# Shaping a minibinder against Campylobacter flavodoxin

The target is flavodoxin from Campylobacter: MKSIVIYSSLTGNTKKIAKAVSESLSCIYISFKDANFVNLDEFGFIALGFWVDKGYPDRDMKAFMQSIKNKDIGLFMTLGADPKGEHAKKCMQNAKYMMQINGCNIQKEFISQGAISPNLISKIIKSGKSTPHREARWKEASTHPDNNDLLNAKMAFSKNK

The starting design is a helical minibinder of 85 residues: QSAAEELLEEARSEGLSKEALRRVAFLVRLFSDGQSPSAAEEAIEQSGSAVQASFFKELIKRGASSSALERLMRALERYERRRKQ

The two are predicted to dock like this:
């Protein structure tokens, strides 16, 4: 069975996870912007990676994912919040429901923390809306994805599971 | 003169189609990420004539960056557009 990883990445965080997933699947990883250069019907499994925007896959990746129907898939995502928290669970659930409506079968999933966009951080600071809580979250997120996150992504997409 | 300027001059002489250029940019991104060259070579072979494929294989062999090849692609698209007018 042939696999492919297709991802969207703003700051490179999701791309790092996509590479790790592709190593577990022994396949290529490509940006969604390049998906038209391959025939998706040739792949028995498609791993889809995105960063979270307002509780959903980022806008452009969301539009791409909505075009995928009746496929066996895996989902992986990055966000600035705690990957084990209720917000992360809801974001993954939103992505799962979106793909289930398209008739896709979700076989694998993974959530990683990743650094928050420097542009967003700059805007919050300039607006005077920075708080100690936000700064602590930015600092924690800036160390991710780390080597443990990459290893866990590989394990989540391992064929032995 | 840099290797990138030589490659751009060579590309301007080739008359590449937009589709061929887009396929090469995709392959350069795969190579730049350290991914399988066989998949990249297959897509090059599908992009057009053997002359075009050989040319882009040589660019990749010379280590052209994906940003350099994107600039080359845009230059060749403009060139091809003028040629077809």
């Amino acid at each position: 069975m042939k696999s492919i990883v297709i991802y969207s990445s703003l700051t490179g965080n999701t791309k790092k996870i996509a590479k790790a997933v592709s190593e577990s699947l022994s396949c290529i990883y490509i940006s969604f912007k390049d998906a038209n250069f391959v025939n998706l019907d040739e792949f028995g499994f498609i791993a889809l990676g995105f960063w979270v925007d307002k509780g959903y896959p980022d806008r452009d990746m969301k539009a791409f994912m909505q075009s995928i129907k009746n496929k066996d898939i895996g989902l992986f995502m990055t966000l600035g919040a705690d990957p084990k928290g209720e917000h992360a669970k809801k974001c993954m659930q939103n992505a799962k429901y979106m793909m289930q409506i398209n008739g896709c079968n979700i076989q694998k999933e993974f959530i990683s923390q990743g650094a928050i966009s420097p542009n967003l951080i700059s805007k919050i600071i300039k607006s005077g809306k920075s708080t100690p809580h936000r700064e602590a979250r930015w600092k924690e997120a800036s160390t991710h994805p780390d080597n443990n996150d990459l290893l866990n992504a590989k394990m989540a997409f391992s064929k032995n599971k | 003169q840099s290797a990138a300027e030589e490659l751009l001059e060579e590309a301007r002489s080739e008359g590449l189609s937009k589709e061929a250029l887009r396929r090469v940019a995709f392959l350069v991104r795969l190579f730049s990420d350290g991914q399988s060259p066989s998949a990249a070579e297959e897509a090059i072979e599908q992009s057009g004539s053997a002359v075009q494929a050989s040319f882009f294989k040589e660019l990749i062999k010379r280590g052209a960056s994906s940003s350099a090849l994107e600039r080359l692609m845009r230059a060749l698209e403009r060139y091809e557009r003028r040629r077809k007018q």

Nothing here has been tested at the bench: the structures and all effects on binding are a model's predictions.

The site includes target strand residues Tyr29 and Ile30, loop residue Asp34 and helical Phe37. The binder's second helix lies across them. Binder Phe26 rests against target Ile30, Asp34 and Phe37, while binder Arg22 and Arg23 lean on that same Phe37. Salt bridges join binder Arg29 to target Asp34 and binder Asp33 to target Lys15. In the following loop, binder Gln35 lies against target Tyr29 and hydrogen-bonds to its backbone.

All mutations are in the binder. Each mutant is built from, and compared with, the best design so far, called the incumbent.

## Helix 2 and the following loop

What happens when E19L/F26Y removes a charge from helix 2 and adds a hydroxyl to one of its rings?

Prediction: The pair is predicted to weaken binding. Binder Glu19 only grazes target Phe37, whereas binder Phe26 sits in the middle of the site. A hydroxyl may be costly to bury there, but the mutant cannot be placed reliably on the target, so this is an inference. The starting design remains the incumbent.

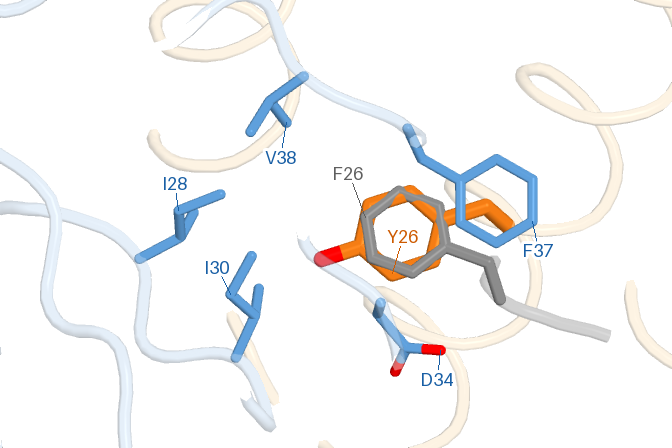
F26Y is shown near target Ile30, Asp34 and Phe37, with the old side chain in gray, the new one in orange and target residues in blue. Only one of the repeated predictions is pictured each time, with dashes for its possible hydrogen bonds; the discussion ignores those that don't recur across predictions.

How does an all-polar set, R22Q/F26Q/R29K/Q35N, fare?

Prediction: Weaker binding is expected. Lysine keeps the charge that pairs with target Asp34, and asparagine keeps an amide that might meet target Tyr29, but both have less reach. The glutamines offer target Phe37 neither an aromatic ring nor a flat guanidinium group. The modelled pose is too uncertain to show which loss matters.

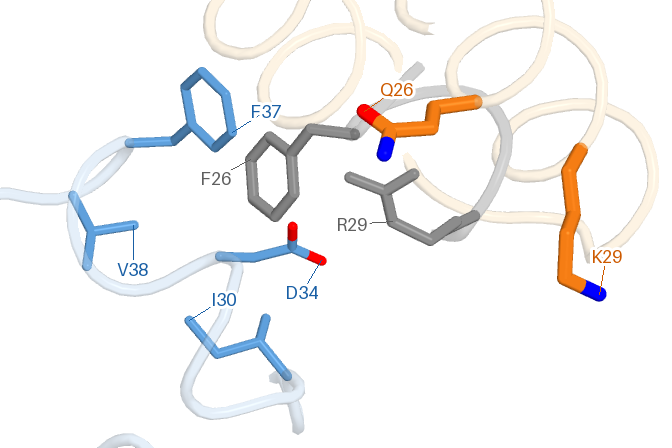
F26Q and R29K are laid onto the incumbent's pose beside target Ile30, Asp34 and Phe37.

What about R22I/F26Y/L30A, on successive turns of helix 2?

Prediction: These mutations are predicted to weaken binding. Tyrosine returns at position 26, and alanine replaces a leucine that brushes target Tyr29 and Ile30. No dependable pose emerges. The tyrosine is a suspect again, though it has different companions and is not isolated.

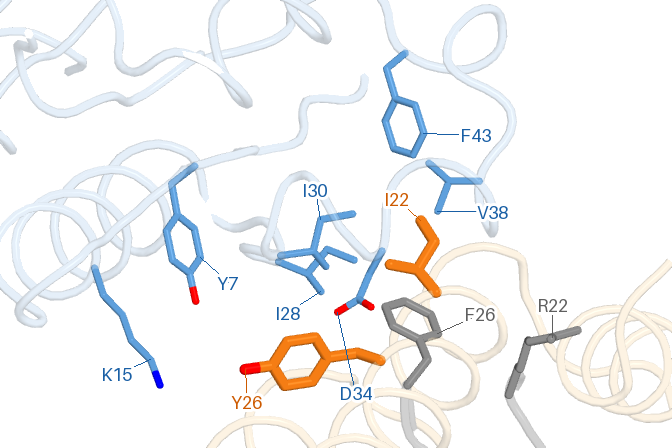
F26Y and R22I appear with target residues including Ile28, Ile30, Asp34 and Val38.

Suppose F26A/L30F/Q35E moves the aromatic ring one turn along and puts an acid in the loop?

Prediction: Modelled binding weakens. Alanine cannot fill the space that binder Phe26 occupies between target Ile30 and Phe37. With the mutant's placement unresolved, there is no sign that a ring at position 30 can stand in.

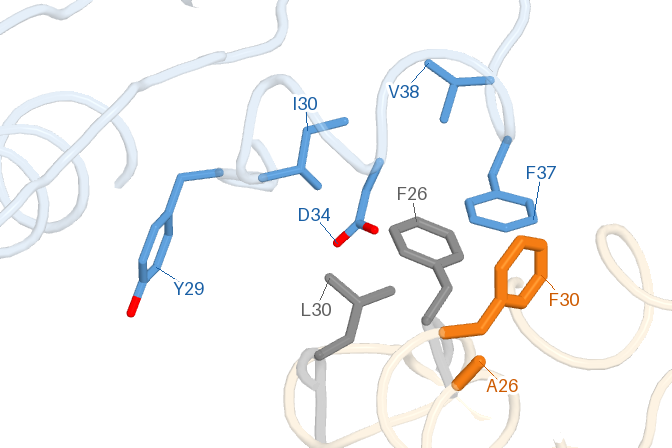
F26A and L30F are superimposed on the incumbent's pose near target Tyr29, Ile30 and Phe37.

What does R22M/R23H/R29G/Q35I do, replacing three arginines and the loop amide?

Prediction: It is predicted to weaken binding, so the starting design stays. Glycine cannot form the salt bridge to target Asp34 and tends to destabilize helices. An isoleucine side chain cannot hydrogen-bond to the backbone of target Tyr29. Both are plausible costs, but there is no trustworthy pose to check them against.

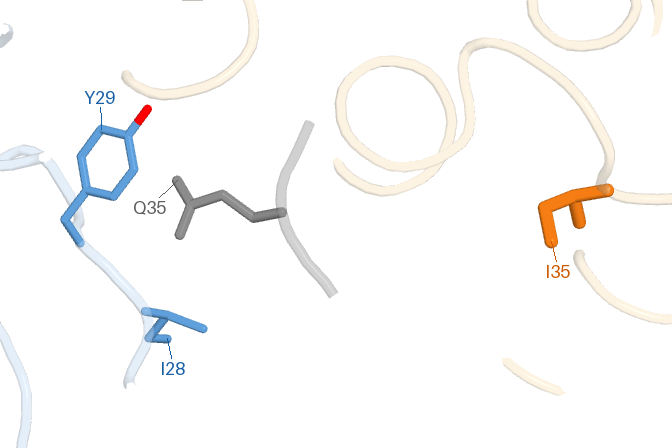
Q35I is laid onto the incumbent's pose next to target Ile28 and Tyr29.

## Helix 3 and its neighbours

What follows from A40I/A75I, which enlarges alanines in helices 3 and 5?

Prediction: This pair is predicted to strengthen binding. Neither alanine has a steady target contact. The new Ile40 just reaches target Ile28, and Ile75 stays out of the interface. Elsewhere, binder Asp33 gains a backbone hydrogen bond to target Tyr29, binder Gln35 meets target Ile28, and binder Gln46 meets target Phe43.

The added bulk may adjust how the helices sit, although neither mutation can be credited alone. Both are carried forward in the new incumbent.

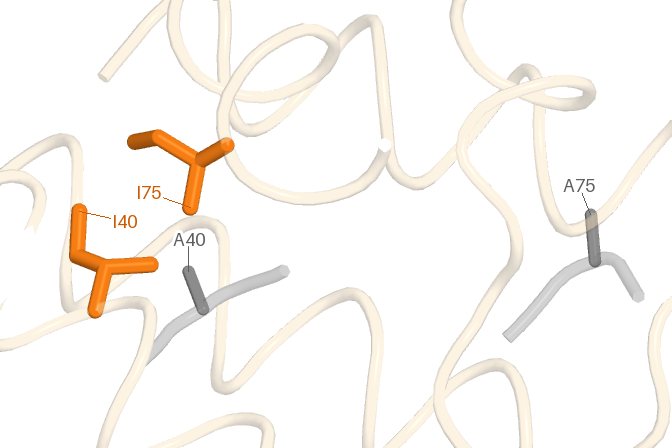
A40I and A75I are shown, with no target residue close enough to be drawn.

How does this incumbent respond to E19H/Q46L/S47A, spanning helices 2 and 3?

Prediction: Its computed binding becomes weaker. Binder Gln46 lies against target Glu42 and Phe43, while binder Glu19 and Ser47 skim target Phe37. Leucine and alanine remove hydrogen-bonding groups from helix 3, but an uncertain pose leaves the cause open.

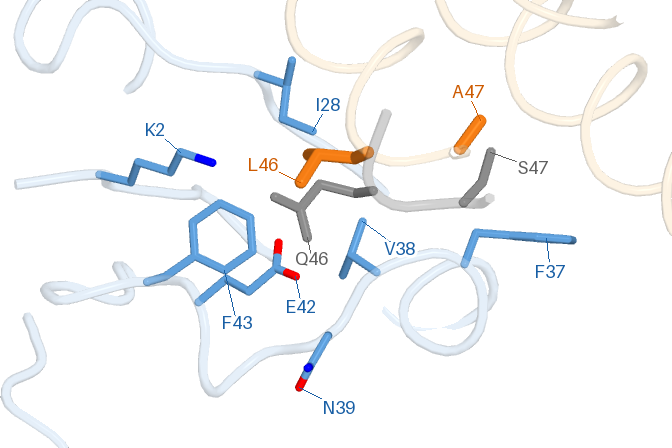
Q46L and S47A are drawn with target residues including Phe37, Asn39, Glu42 and Phe43.

## The aromatic centre and the charged rim

What is the effect of R23A/F26L/F31Y/D33E, all in helix 2?

Prediction: The set is predicted to weaken binding. Leucine keeps position 26 hydrophobic but gives up the flat ring beside target Phe37. Glutamate lengthens the acid that pairs with target Lys15, and binder Phe31 has no steady contact to lose. Shape may matter at position 26, although this mutant has no settled pose to confirm it.

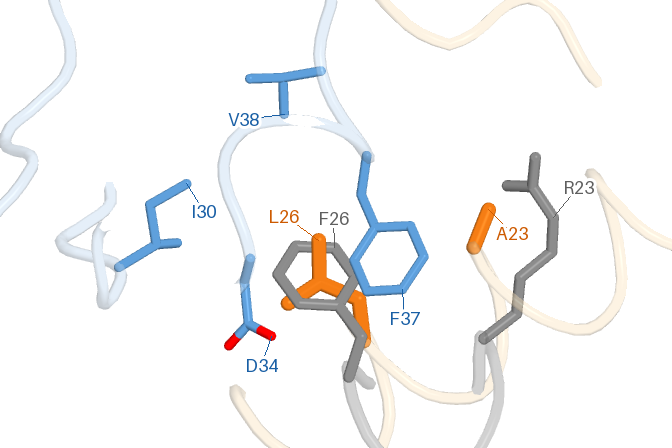
F26L and R23A are shown beside target Ile30, Asp34, Phe37 and Val38.

And if helices 2 and 3 change together, in F26H/R29S/E42W/A43V?

Prediction: A large weakening of binding is predicted. The mutations remove the charges that pair binder Arg29 with target Asp34 and binder Glu42 with target Lys2. They also make the central ring more polar and put a branched residue where binder Ala43 fits against target Ile28. These costs may add up, though the new contacts cannot be assigned.

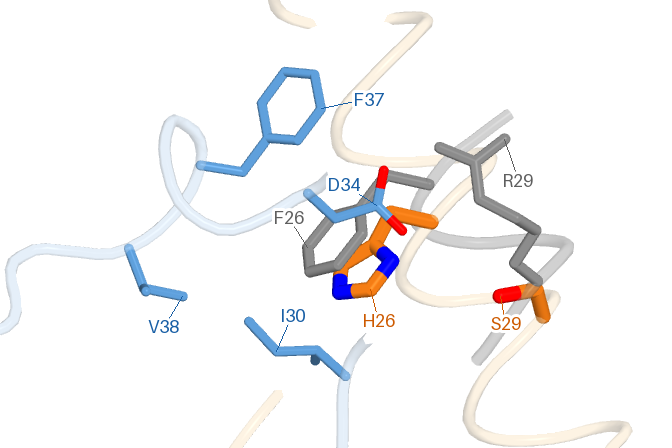
F26H and R29S appear near target Ile30, Asp34, Phe37 and Val38.

Where does R23H/F26I/D33E/Q35R leave helix 2 and its loop?

Prediction: Binding is expected to weaken sharply. Branched isoleucine is probably a poor match for the space the phenyl ring fills. Arginine replaces a neutral amide that fits against target Ile28 and Tyr29 with a longer, charged group. The model finds no convincing arrangement for this mutant.

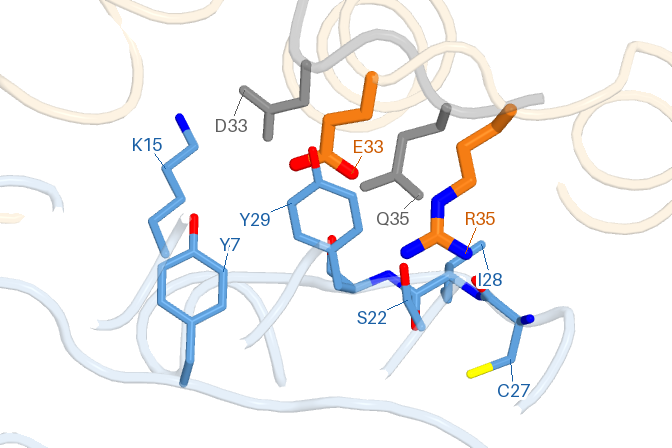
Q35R and D33E are overlaid on the incumbent's pose near target Lys15, Ile28 and Tyr29.

What if only charged residues change, as in R29E/E42H?

Prediction: The change is predicted to weaken binding. In the incumbent's pose, binder Glu29 would face another acid, target Asp34, and a mostly neutral histidine would be a poorer partner for target Lys2. Lost charge pairing is a reasonable explanation, though the mutant's own pose is in doubt.

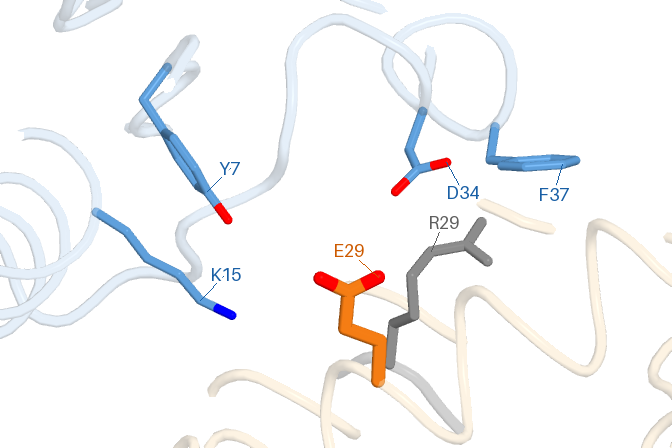
R29E is drawn with target Tyr7, Lys15, Asp34 and Phe37.

What comes of E19H/R23A/L27F/R71E, in helices 2 and 5?

Prediction: This mutant is predicted to strengthen binding greatly, and it becomes the incumbent. Binder Leu27 has no steady target contact, but the larger Phe27 reaches target Val38. Binder Ala23 only grazes target Phe37, and binder His19 and Glu71 make no lasting contact. Binder Leu30 now settles on target Ile28 and Ile30, and binder Ala39 on target Cys27.

Meanwhile, binder Asp33 loses its bonds to target Lys15 and Tyr29, and binder Gln35 leaves target Ile28. Broader hydrophobic packing seems to outweigh those losses. Phe27 is a tempting explanation, but the four mutations arrive together and all are kept.

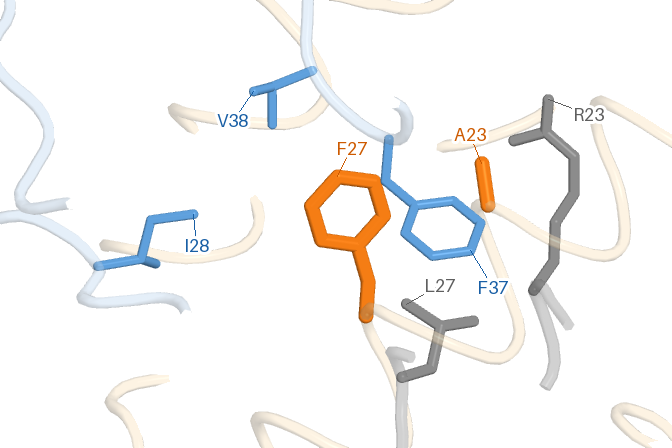
L27F and R23A are shown with target Ile28, Phe37 and Val38.

## Helix 3 along target Lys2, Ile28 and Phe43

How does Q46L/S49N, in helix 3 and the loop after it, compare?

Prediction: Much weaker binding is predicted. Binder Gln46 touches target Lys2 and Phe43, while leucine keeps only Lys2. Binder Asn49 gains a hydrogen bond to the backbone of target Phe37, binder Phe26 reaches target Val38, and the salt bridge to target Lys15 returns. However, binder Phe27 and Leu30 lose their hydrophobic packing, which the new polar bonds apparently do not make up for. The mutant is set aside.

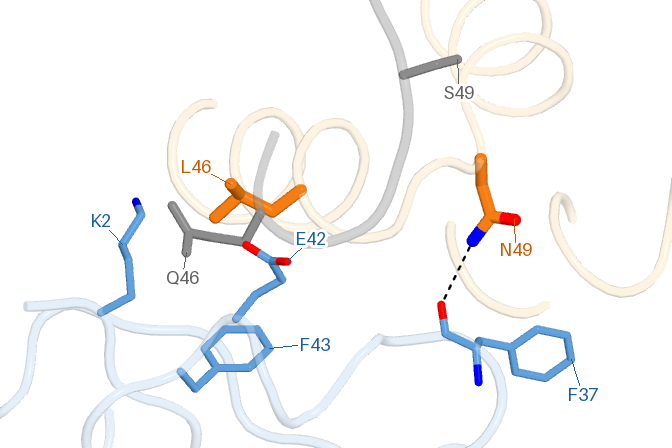
Q46L and S49N appear beside target Lys2, Phe37, Glu42 and Phe43.

What does the same leucine do in A11G/D33E/Q46L, alongside mutations in helices 1 and 2?

Prediction: The combination is predicted to strengthen binding, and all three mutations pass into the incumbent. Here Leu46 keeps target Lys2 and Phe43 and adds target Glu42, plausibly using the nonpolar stems of the charged side chains. Binder Glu33 just reaches target Lys15, position 11 stays clear of the target, and binder His19 now rests on target Phe37. Q46L thus appears in mutants with opposite outcomes, so its companions matter.

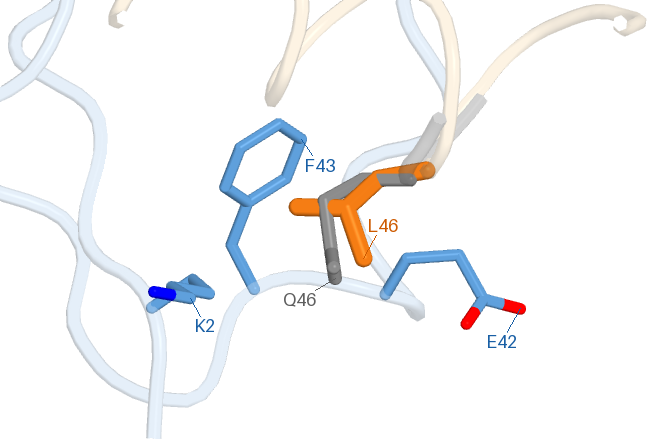
Q46L is shown among target Lys2, Glu42 and Phe43.

What happens when I40L/E42K/L46R/S47N makes helix 3 more positive?

Prediction: Binding weakens in the model. Binder Lys42 loses the salt bridge to target Lys2, and binder Arg46 brings a like charge close to that lysine while leaving target Phe43. Binder Leu40 still meets target Ile28, and Asn47 keeps serine's hydrogen bond to the backbone of target Asn39. Charge mismatch is a likely cause, though binder His19, Ala23 and Phe27 also lose their packing. The incumbent stands.

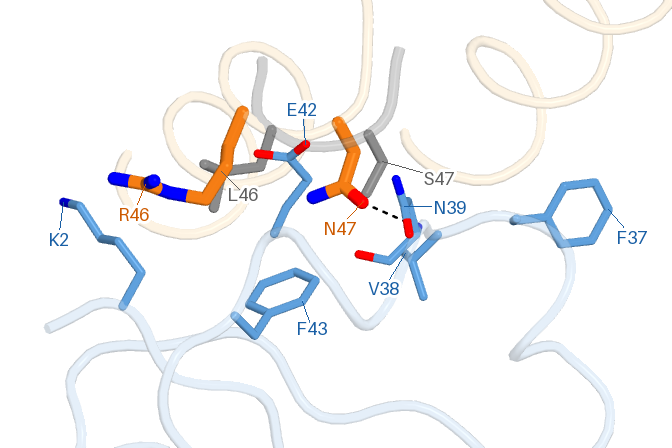
S47N and L46R are drawn with target residues including Lys2, Val38, Asn39 and Phe43.

What should we expect from H19T/L30K/I40V/A43L, across helices 2 and 3?

Prediction: It is predicted to weaken binding substantially. Threonine loses histidine's packing against target Phe37 and its hydrogen bond to the backbone of target Asn36. Charged Lys30 gives up leucine's fit on target Ile28 and Ile30, and the smaller Val40 scarcely reaches that Ile28.

Binder Leu43 adds target Phe43 and binder Gln35 regains target Ile28, but binder Ala23, Phe27 and Leu46 each lose packing. The hydrophobic face appears to fit less well overall.

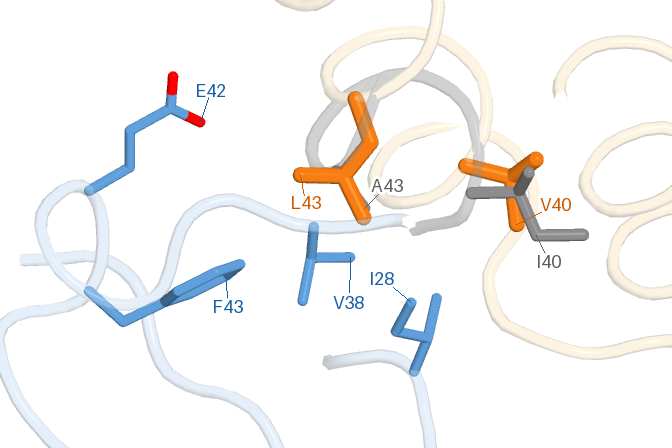
A43L and I40V appear near target Ile28, Val38, Glu42 and Phe43.

## The whole interface

The best design carries A11G/E19H/R23A/L27F/D33E/A40I/Q46L/R71E/A75I and is predicted to bind far more strongly than the start, with a confidently modelled interface.

Its sequence is: QSAAEELLEEGRSEGLSKHALRAVAFFVRLFSEGQSPSAIEEAIELSGSAVQASFFKELIKRGASSSALEELMRILERYERRRKQ

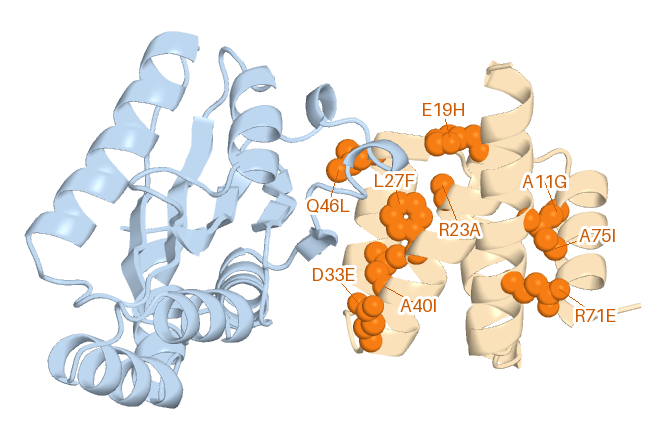
The final complex shows the target in pale blue and the binder in pale orange, with side chains that differ from the start as orange spheres.

The predictions favor a broad hydrophobic face on helices 2 and 3. On helix 2, that means phenyl rings at position 26, against target Ile30 and Phe37, and at 27, against target Val38, with Leu30 covering target Ile28 and Ile30. Binder His19, Arg22 and Ala23 surround target Phe37, joined by Met73 from helix 5. On helix 3, nonpolar Ala39, Ile40 and Ala43 cover target Cys27 and Ile28, and Leu46 meets target Phe43.

Around that face, the predictions favor an acid at position 42 for target Lys2, and hydrogen bonds from binder His19, Gln35 and Ser47 to the target backbone. The starting salt bridges to target Lys15 and Asp34 are not among the final contacts.

They disfavor positive charge near target Lys2, and polar contacts gained at the expense of hydrophobic packing. They also argue for keeping binder Phe26: every mutant that replaces it is predicted to bind more weakly, although none changes it alone.